# Nanobody variants against a phage tail protein

Target, a phage tail protein: MTLVGFKKMTIGIFDETGKIPAANQFVIEGKQDKGATVSAEITGLSKEPSKVYGSDIAYYVSQKGTGDVSVNFGLLDLPEEVNDKILGYATNESKISFLGKDTEPPYCAVLLESSDLSGESAMLAVFKGRFSRESINLNTLTNDAFEPDAEEYVFAAVASDADGEANGQSVAKYIGKEESSIAELKGLVFPAGE

Starting nanobody, numbered sequentially along the chain: EVQLLESGGGEVQPGGSLRLSCAASGFTVSKYTMSWYRQAPGKQREWVSTILANGNLIYAESVKGRFTISRDNAKNTLYLQMSSLRAEDTAVYYCATPDPSKPSSSGGGGMDYWGQGTLVTVKP

Structure prediction before any mutation:
């Protein structure tokens, strides 16, 4: 599957009951004040092979499961409210945001919507993980040709513990336009409850 | 043995309401994804609504806002509340569920168990 161009990204933040209500869902699609997705790179989709040897010959080769699934996002102009929520920063009533010893990012789910090379709709979901940033870059603006850099976020995934088909899964994909499949994937990624 | 039995179909005027029931046996409805499908004469079967095992309710765009899927775990029954019915809603309605113990081996997310259907007729 080759993905071409980002259309939008939806971030859902799990609440304490393991649900992602609509108020906890944030869409990034390149609209005014909504941020833009510049890049996403997913790694860790396979394990390193392991072997059991007997008599100097590989007796068994295993590659079952995934490696450490991670997504490196480049995001441009992410709204500050969304940034602080996904990183777990505490914000006071004066809108001062704090990163300290007690900061812990919440678990999130991510849905990426794009296209394949033929122009077919493509969806890629990461069911559960946490965002982090190691650095913030500060640049001076000394000329009118400034091109802002995408902000780099790492999303470290874990297998979902949700009920149903997402249980034990880290990533799902769908290429197509079947309404039921699209709705199903969205419902699996963002469990809102009954 | 898994069994699904639909009821509640009938004739209704445009704009009217009906509630369909799907009585399930052989499994617990609260633990599994369950769906409603419909098939008009001469047409392919089409998806209507699903309640996912995680509790999410999802709907085809053609019925969103008019139909509500629900379940009663004590009665082990799935429901479809239909309102603002139109002539195009005339079809045999089926409830269905995949076998959650089976992997999806053929690349299709098809339903493994189907009821016999209940006819809904919306008069022109």
């Amino acid at each position: 599957m080759t993905l071409v161009g980002f259309k939008k990204m939806t971030i859902g933040i799990f609440d304490e009951t393991g649900k992602i209500p609509a108020a906890n869902q944030f869409v990034i699609e390149g609209k005014q004040d909504k941020g833009a997705t510049v890049s996403a790179e997913i790694t860790g989709l396979s394990k390193e092979p392991s072997k059991v040897y007997g008599s100097d010959i590989a007796y068994y080769v295993s590659q079952k499961g995934t490696g450490d699934v991670s997504v490196n996002f480049g995001l441009l102009d992410l709204p500050e409210e969304v940034n602080d929520k996904i990183l777990g920063y505490a914000t006071n009533e004066s809108k001062i945001s704090f990163l300290g010893k007690d900061t812990e990012p919440p678990y999130c789910a991510v849905l990426l919507e794009s296209s394949d090379l033929s122009g077919e709709s493509a969806m890629l979901a990461v069911f559960k993980g946490r965002f982090s940033r190691e650095s913030i870059n500060l640049n001076t603006l000394t000329n009118d040709a400034f091109e802002p850099d995408a902000e780099e976020y790492v999303f470290a995934a874990v297998a979902s513990d949700a009920d149903g088909e997402a249980n034990g899964q880290s990533v799902a994909k769908y290429i197509g336009k079947e309404e039921s499949s699209i709705a199903e994937l969205k419902g699996l990624v963002f469990p809102a409850g009954e | 043995e898994v069994q699904l039995l639909e009821s509640g179909g009938g004739e209704v005027q445009p704009g009217g309401s009906l509630r369909l029931s799907c009585a399930a046996s052989g499994f617990t409805v609260s633990k599994y994804t369950m769906s409603w499908y419909r098939q008009a004469p001469g047409k392919q079967r089409e998806w209507v609504s699903t309640i996912l095992a995680n509790g999410n309710l999802i709907y085809a765009e053609s019925v969103k806002g008019r139909f509500t899927i629900s379940r009663d775990n004590a009665k082990n029954t799935l429901y479809l509340q239909m309102s603002s019915l139109r002539a195009e809603d005339t079809a045999v309605y089926y409830c269905a569920t995949p076998d959650p113990s089976k992997p999806s081996s053929s690349g299709g997310g098809g339903m493994d168990y189907w009821g016999q259907g209940t006819l809904v007729t919306v008069k022109p």

Every structure here is a prediction, and every verdict on binding was computed from those structures rather than measured.

## CDR2 and the target's C-terminal helix and loop

The first variant, L52F in the binder's CDR2, was far less likely to bind than the starting design, by the model. L52 had rested against target G187, and with phenylalanine the nanobody could not be placed with confidence. Glycine lets a neighbor come close to the helix backbone, which may have left no room for a ring.

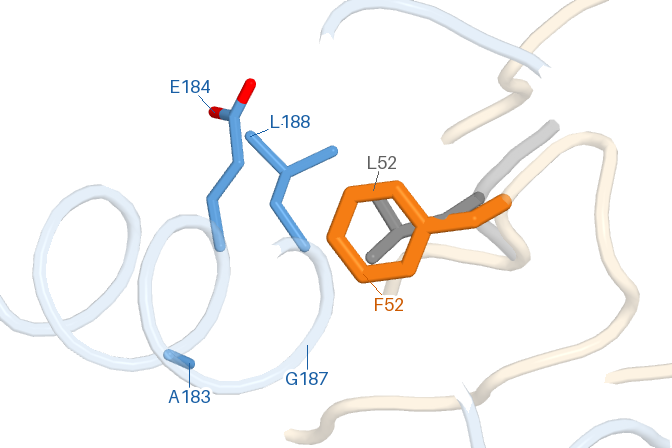
L52F is overlaid on the earlier pose, with the old side chain gray, the new one orange and target A183, E184, G187 and L188 blue. Only one of the repeated predictions is pictured each time, with dashes for its possible hydrogen bonds; the text goes by what most predictions agree on, which may be fewer bonds.

G55Y made predicted binding much less likely. Binder G55 had only grazed target G193 and E194, and the variant had no reliable pose. Tyrosine may have crowded this spot or strained a turn that needed glycine's flexibility.

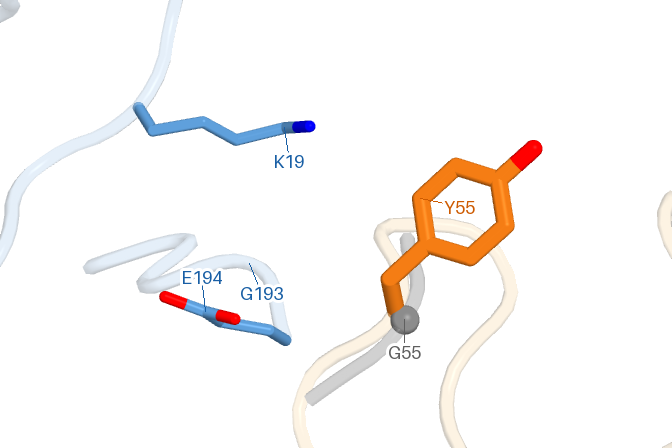
G55Y is shown with target K19, G193 and E194.

With N56R, the modelled chance of binding fell sharply. Binder N56 had hydrogen-bonded to the target backbone at G187, F190, A192 and G193 while lying against G187, P191 and A192. Arginine gave no dependable complex, probably because its long side chain could not reproduce the compact amide's bonds.

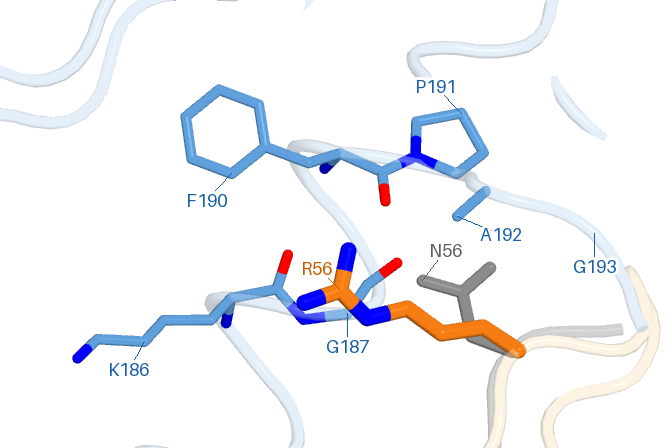
N56R is overlaid on the earlier pose beside target G187 and F190 to G193.

The model rated N54D far less likely to bind. Binder N54 had touched target P191 and made hydrogen bonds to K19, through its own backbone, and to the backbone of G187. The variant's placement was uncertain. Aspartate matches asparagine in size but cannot donate a hydrogen bond to a backbone carbonyl, a plausible reason for the loss.

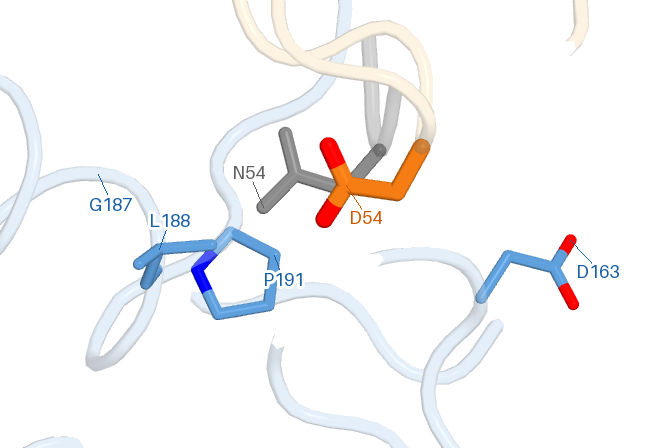
N54D appears with target D163, G187, L188 and P191.

I58R left the nanobody much less likely to bind in the prediction. Binder I58 had lain against A183 and E184 on the target helix, whereas arginine yielded no trustworthy pose. Despite the nearby glutamate, this spot seemed to suit a compact nonpolar group better than a long, charged one.

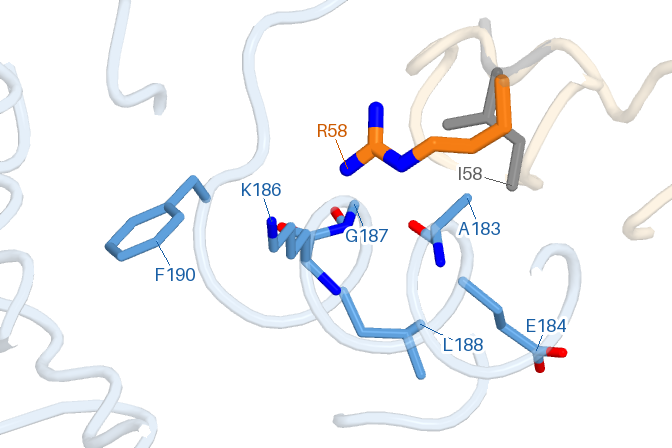
I58R is overlaid on the earlier pose near target A183, E184, K186 and G187.

For L52I, binding was computed to be far less likely. Leucine's fit against target G187 gave way to an uncertain complex. Isoleucine has the same size but branches closer to the backbone, so shape appeared to matter here as well as bulk.

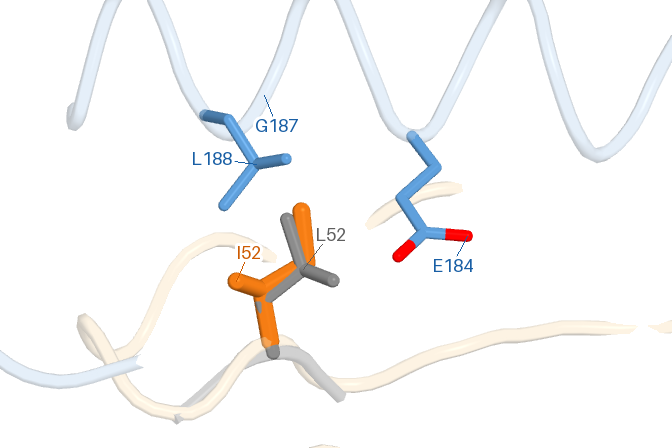
L52I is shown beside target E184, G187 and L188.

I58L was more likely to bind, by the model, and replaced the starting design as the current lead. Leucine kept the contact with target A183 but not that with E184. Elsewhere, binder L52 gained contact with target L188, and binder E61 stopped packing against target E179. A small resettling along the helix may have helped, though these mixed changes did not establish a cause.

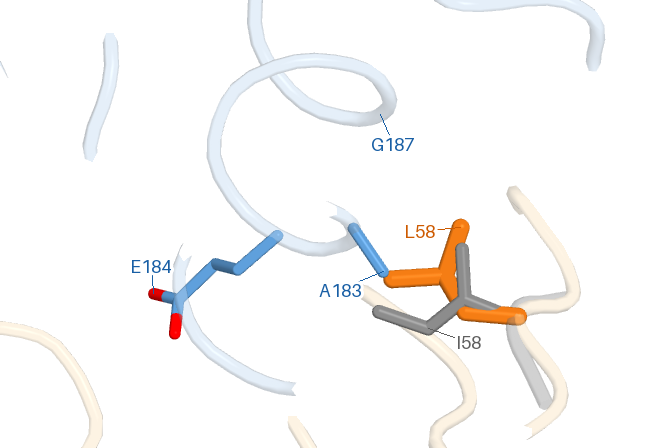
I58L appears with target A183, E184 and G187.

## The target loop from D163 to E165

Adding A53V made modelled binding more likely, and the edit joined I58L in the current lead. Binder A53 had only brushed target D163 and G164, while valine packed against both. Its extra methyl groups probably filled a gap between CDR2 and this loop.

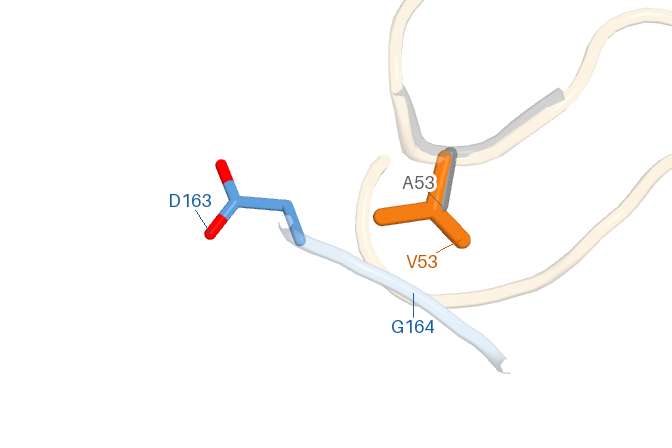
A53V is shown with target D163 and G164.

The CDR1 edit T33S left the predicted likelihood of binding about the same and was not kept. Binder T33 had made marginal contact with target E165, and serine made no consistent contact. The lost methyl group apparently contributed little.

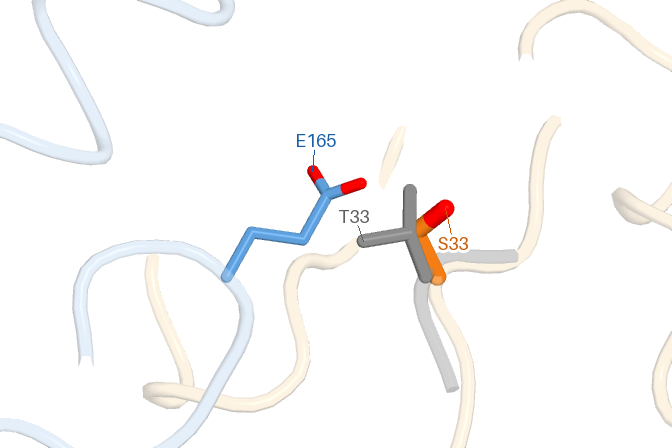
T33S appears with target E165.

V53S was far less likely to bind than the current lead, according to the model. Where binder V53 had sat against target D163 and G164, serine only skimmed these residues and E165. Together with the alanine result, this suggested a need for nonpolar bulk that a small hydroxyl group could not meet.

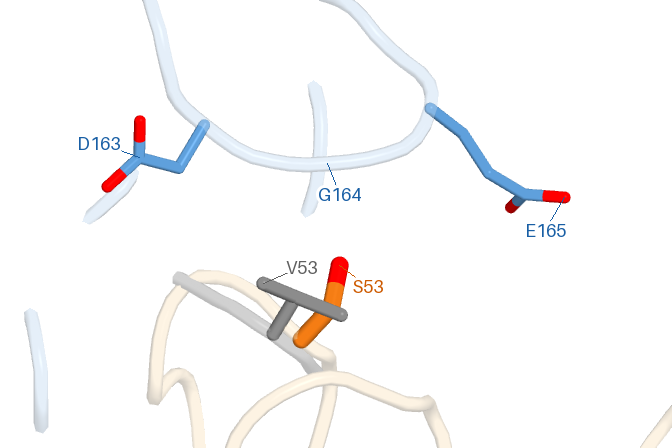
V53S is shown beside target D163, G164 and E165.

## The target backbone around G187 and P191

N54R greatly lowered the computed likelihood of binding. In the current lead, binder N54 hydrogen-bonded to the backbone of target G187 and leaned on P191, but with arginine no convincing arrangement emerged. Since both charges fared poorly here, a small, neutral hydrogen-bond donor seemed the better match.

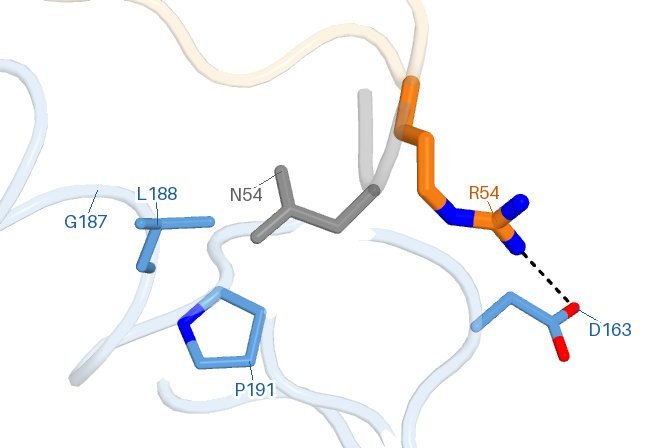
N54R appears with target D163, G187, L188 and P191.

The variant carrying N56Y was predicted to be much less likely to bind. Binder N56 had retained its bonds to the target backbone at G187, F190, A192 and G193, while tyrosine left the pose in doubt. Like arginine, it probably lacked the size and geometry to follow this stretch of backbone.

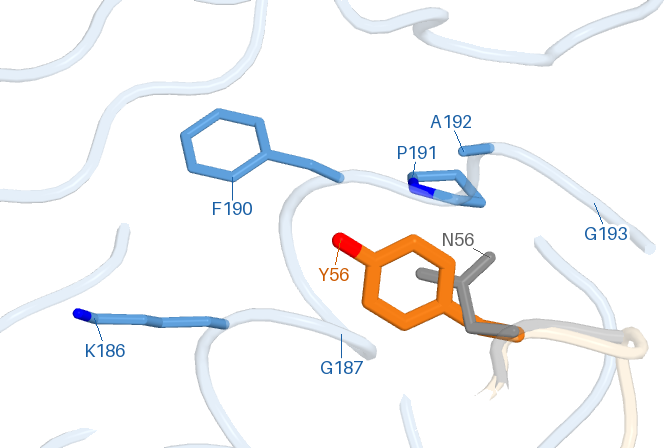
N56Y is overlaid on the earlier pose beside target G187 and F190 to G193.

## Target glutamates E165, E184 and E194

P98R, in CDR3, made the nanobody more likely to bind, by the model, and was carried forward with A53V+I58L. Binder P98 had no lasting contact with the target, whereas arginine formed salt bridges with target E165 and E184. Its reach and positive charge probably helped by engaging the loop and the helix at once.

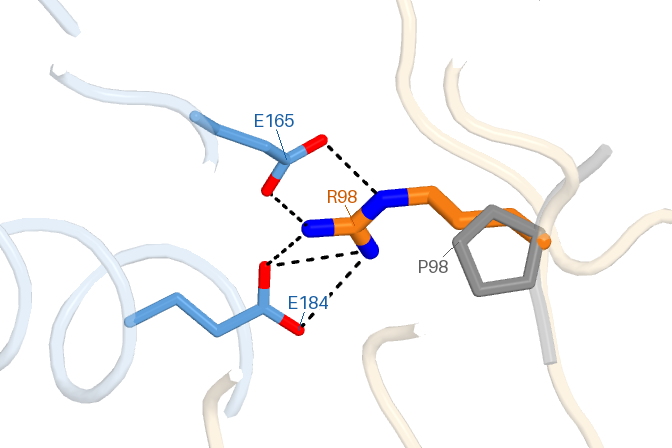
P98R is shown with target E165 and E184.

With I51H in CDR2, predicted binding was about as likely as before, so the current lead stood. Neither isoleucine nor histidine made steady contact with the target, which may explain why such different chemistry had so little effect.

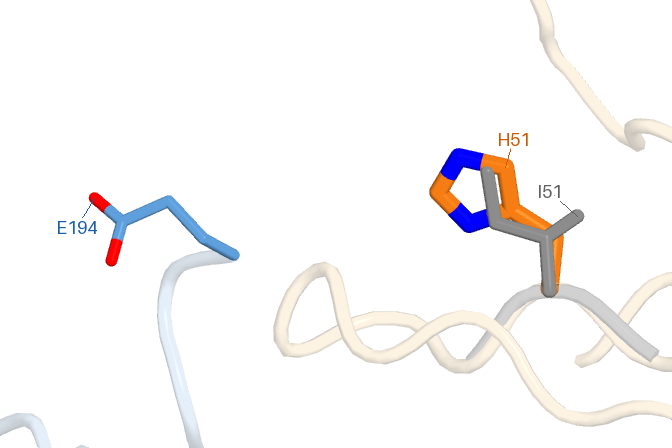
I51H appears with target E194.

## CDR2 contacts around target G187

The model judged L52Y far less likely to bind than the current lead. Binder L52 had nestled against target G187 and L188, and the tyrosine variant could not be positioned reliably. As with phenylalanine and isoleucine, the likely problem was a shape that fitted the helix less well than leucine's.

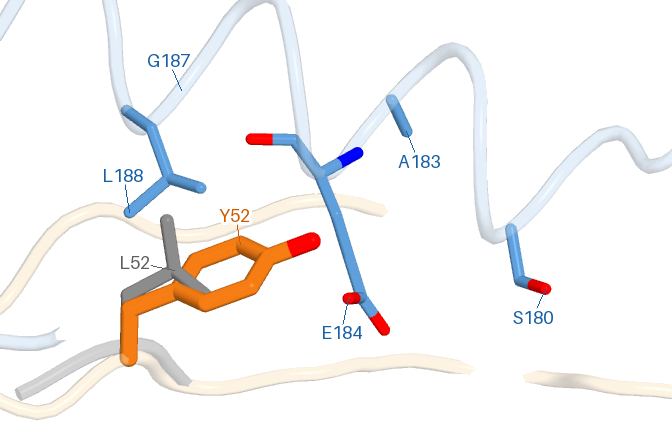
L52Y is overlaid on the earlier pose near target S180, A183, E184, G187 and L188.

N56Y, now tried with P98R present, again made modelled binding much less likely. This time the tyrosine had a defined place, against target G187 and A192, but it lacked asparagine's hydrogen bonds to the target backbone and its contact with P191. Neither ring packing nor the presence of binder R98 seemed able to offset that loss, and the edit was dropped.

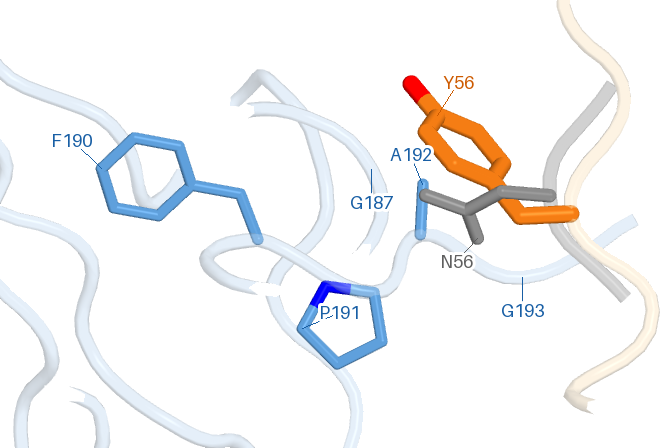
N56Y is shown with target G187 and F190 to G193.

## The whole interface

The best-ranked design was A53V+I58L+P98R. By the model, it was far more likely to bind than the starting nanobody, and its interface was predicted with confidence.

Its sequence: EVQLLESGGGEVQPGGSLRLSCAASGFTVSKYTMSWYRQAPGKQREWVSTILVNGNLLYAESVKGRFTISRDNAKNTLYLQMSSLRAEDTAVYYCATRDPSKPSSSGGGGMDYWGQGTLVTVKP

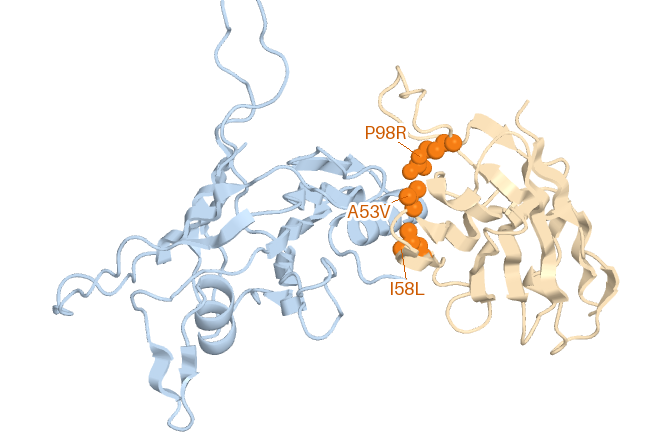
The final complex shows the target in pale blue, the binder in pale orange and the side chains changed by A53V+I58L+P98R as orange spheres.

Against this target, the predictions favored a closely fitted CDR2 with aliphatic side chains of particular shapes: binder L52 against target G187 and L188, V53 against D163 and G164, and L58 against A183 and, in the final complex, E184. Exposed target backbone was best served by small, neutral amides, with binder N54 bonding to G187 and N56 to G187, F190, A192 and G193. Glycine suited binder position 55, whose backbone bonded to that of target E194.

Beyond CDR2, the predictions favored a long, positive side chain at binder position 98, within reach of target E165 and E184. In the binder's framework, W47 lay against target E179, S180 and A183, and E61 made a backbone hydrogen bond to E179, though neither position was varied.

The binder edits to avoid, by the model, were aromatic rings at 52, 55 or 56, isoleucine at 52, small residues at 53, aspartate at 54, and arginine at 54, 56 or 58. Although the site was rich in acidic residues, added positive charge was favored only where it made new salt bridges without displacing a well-fitted side chain.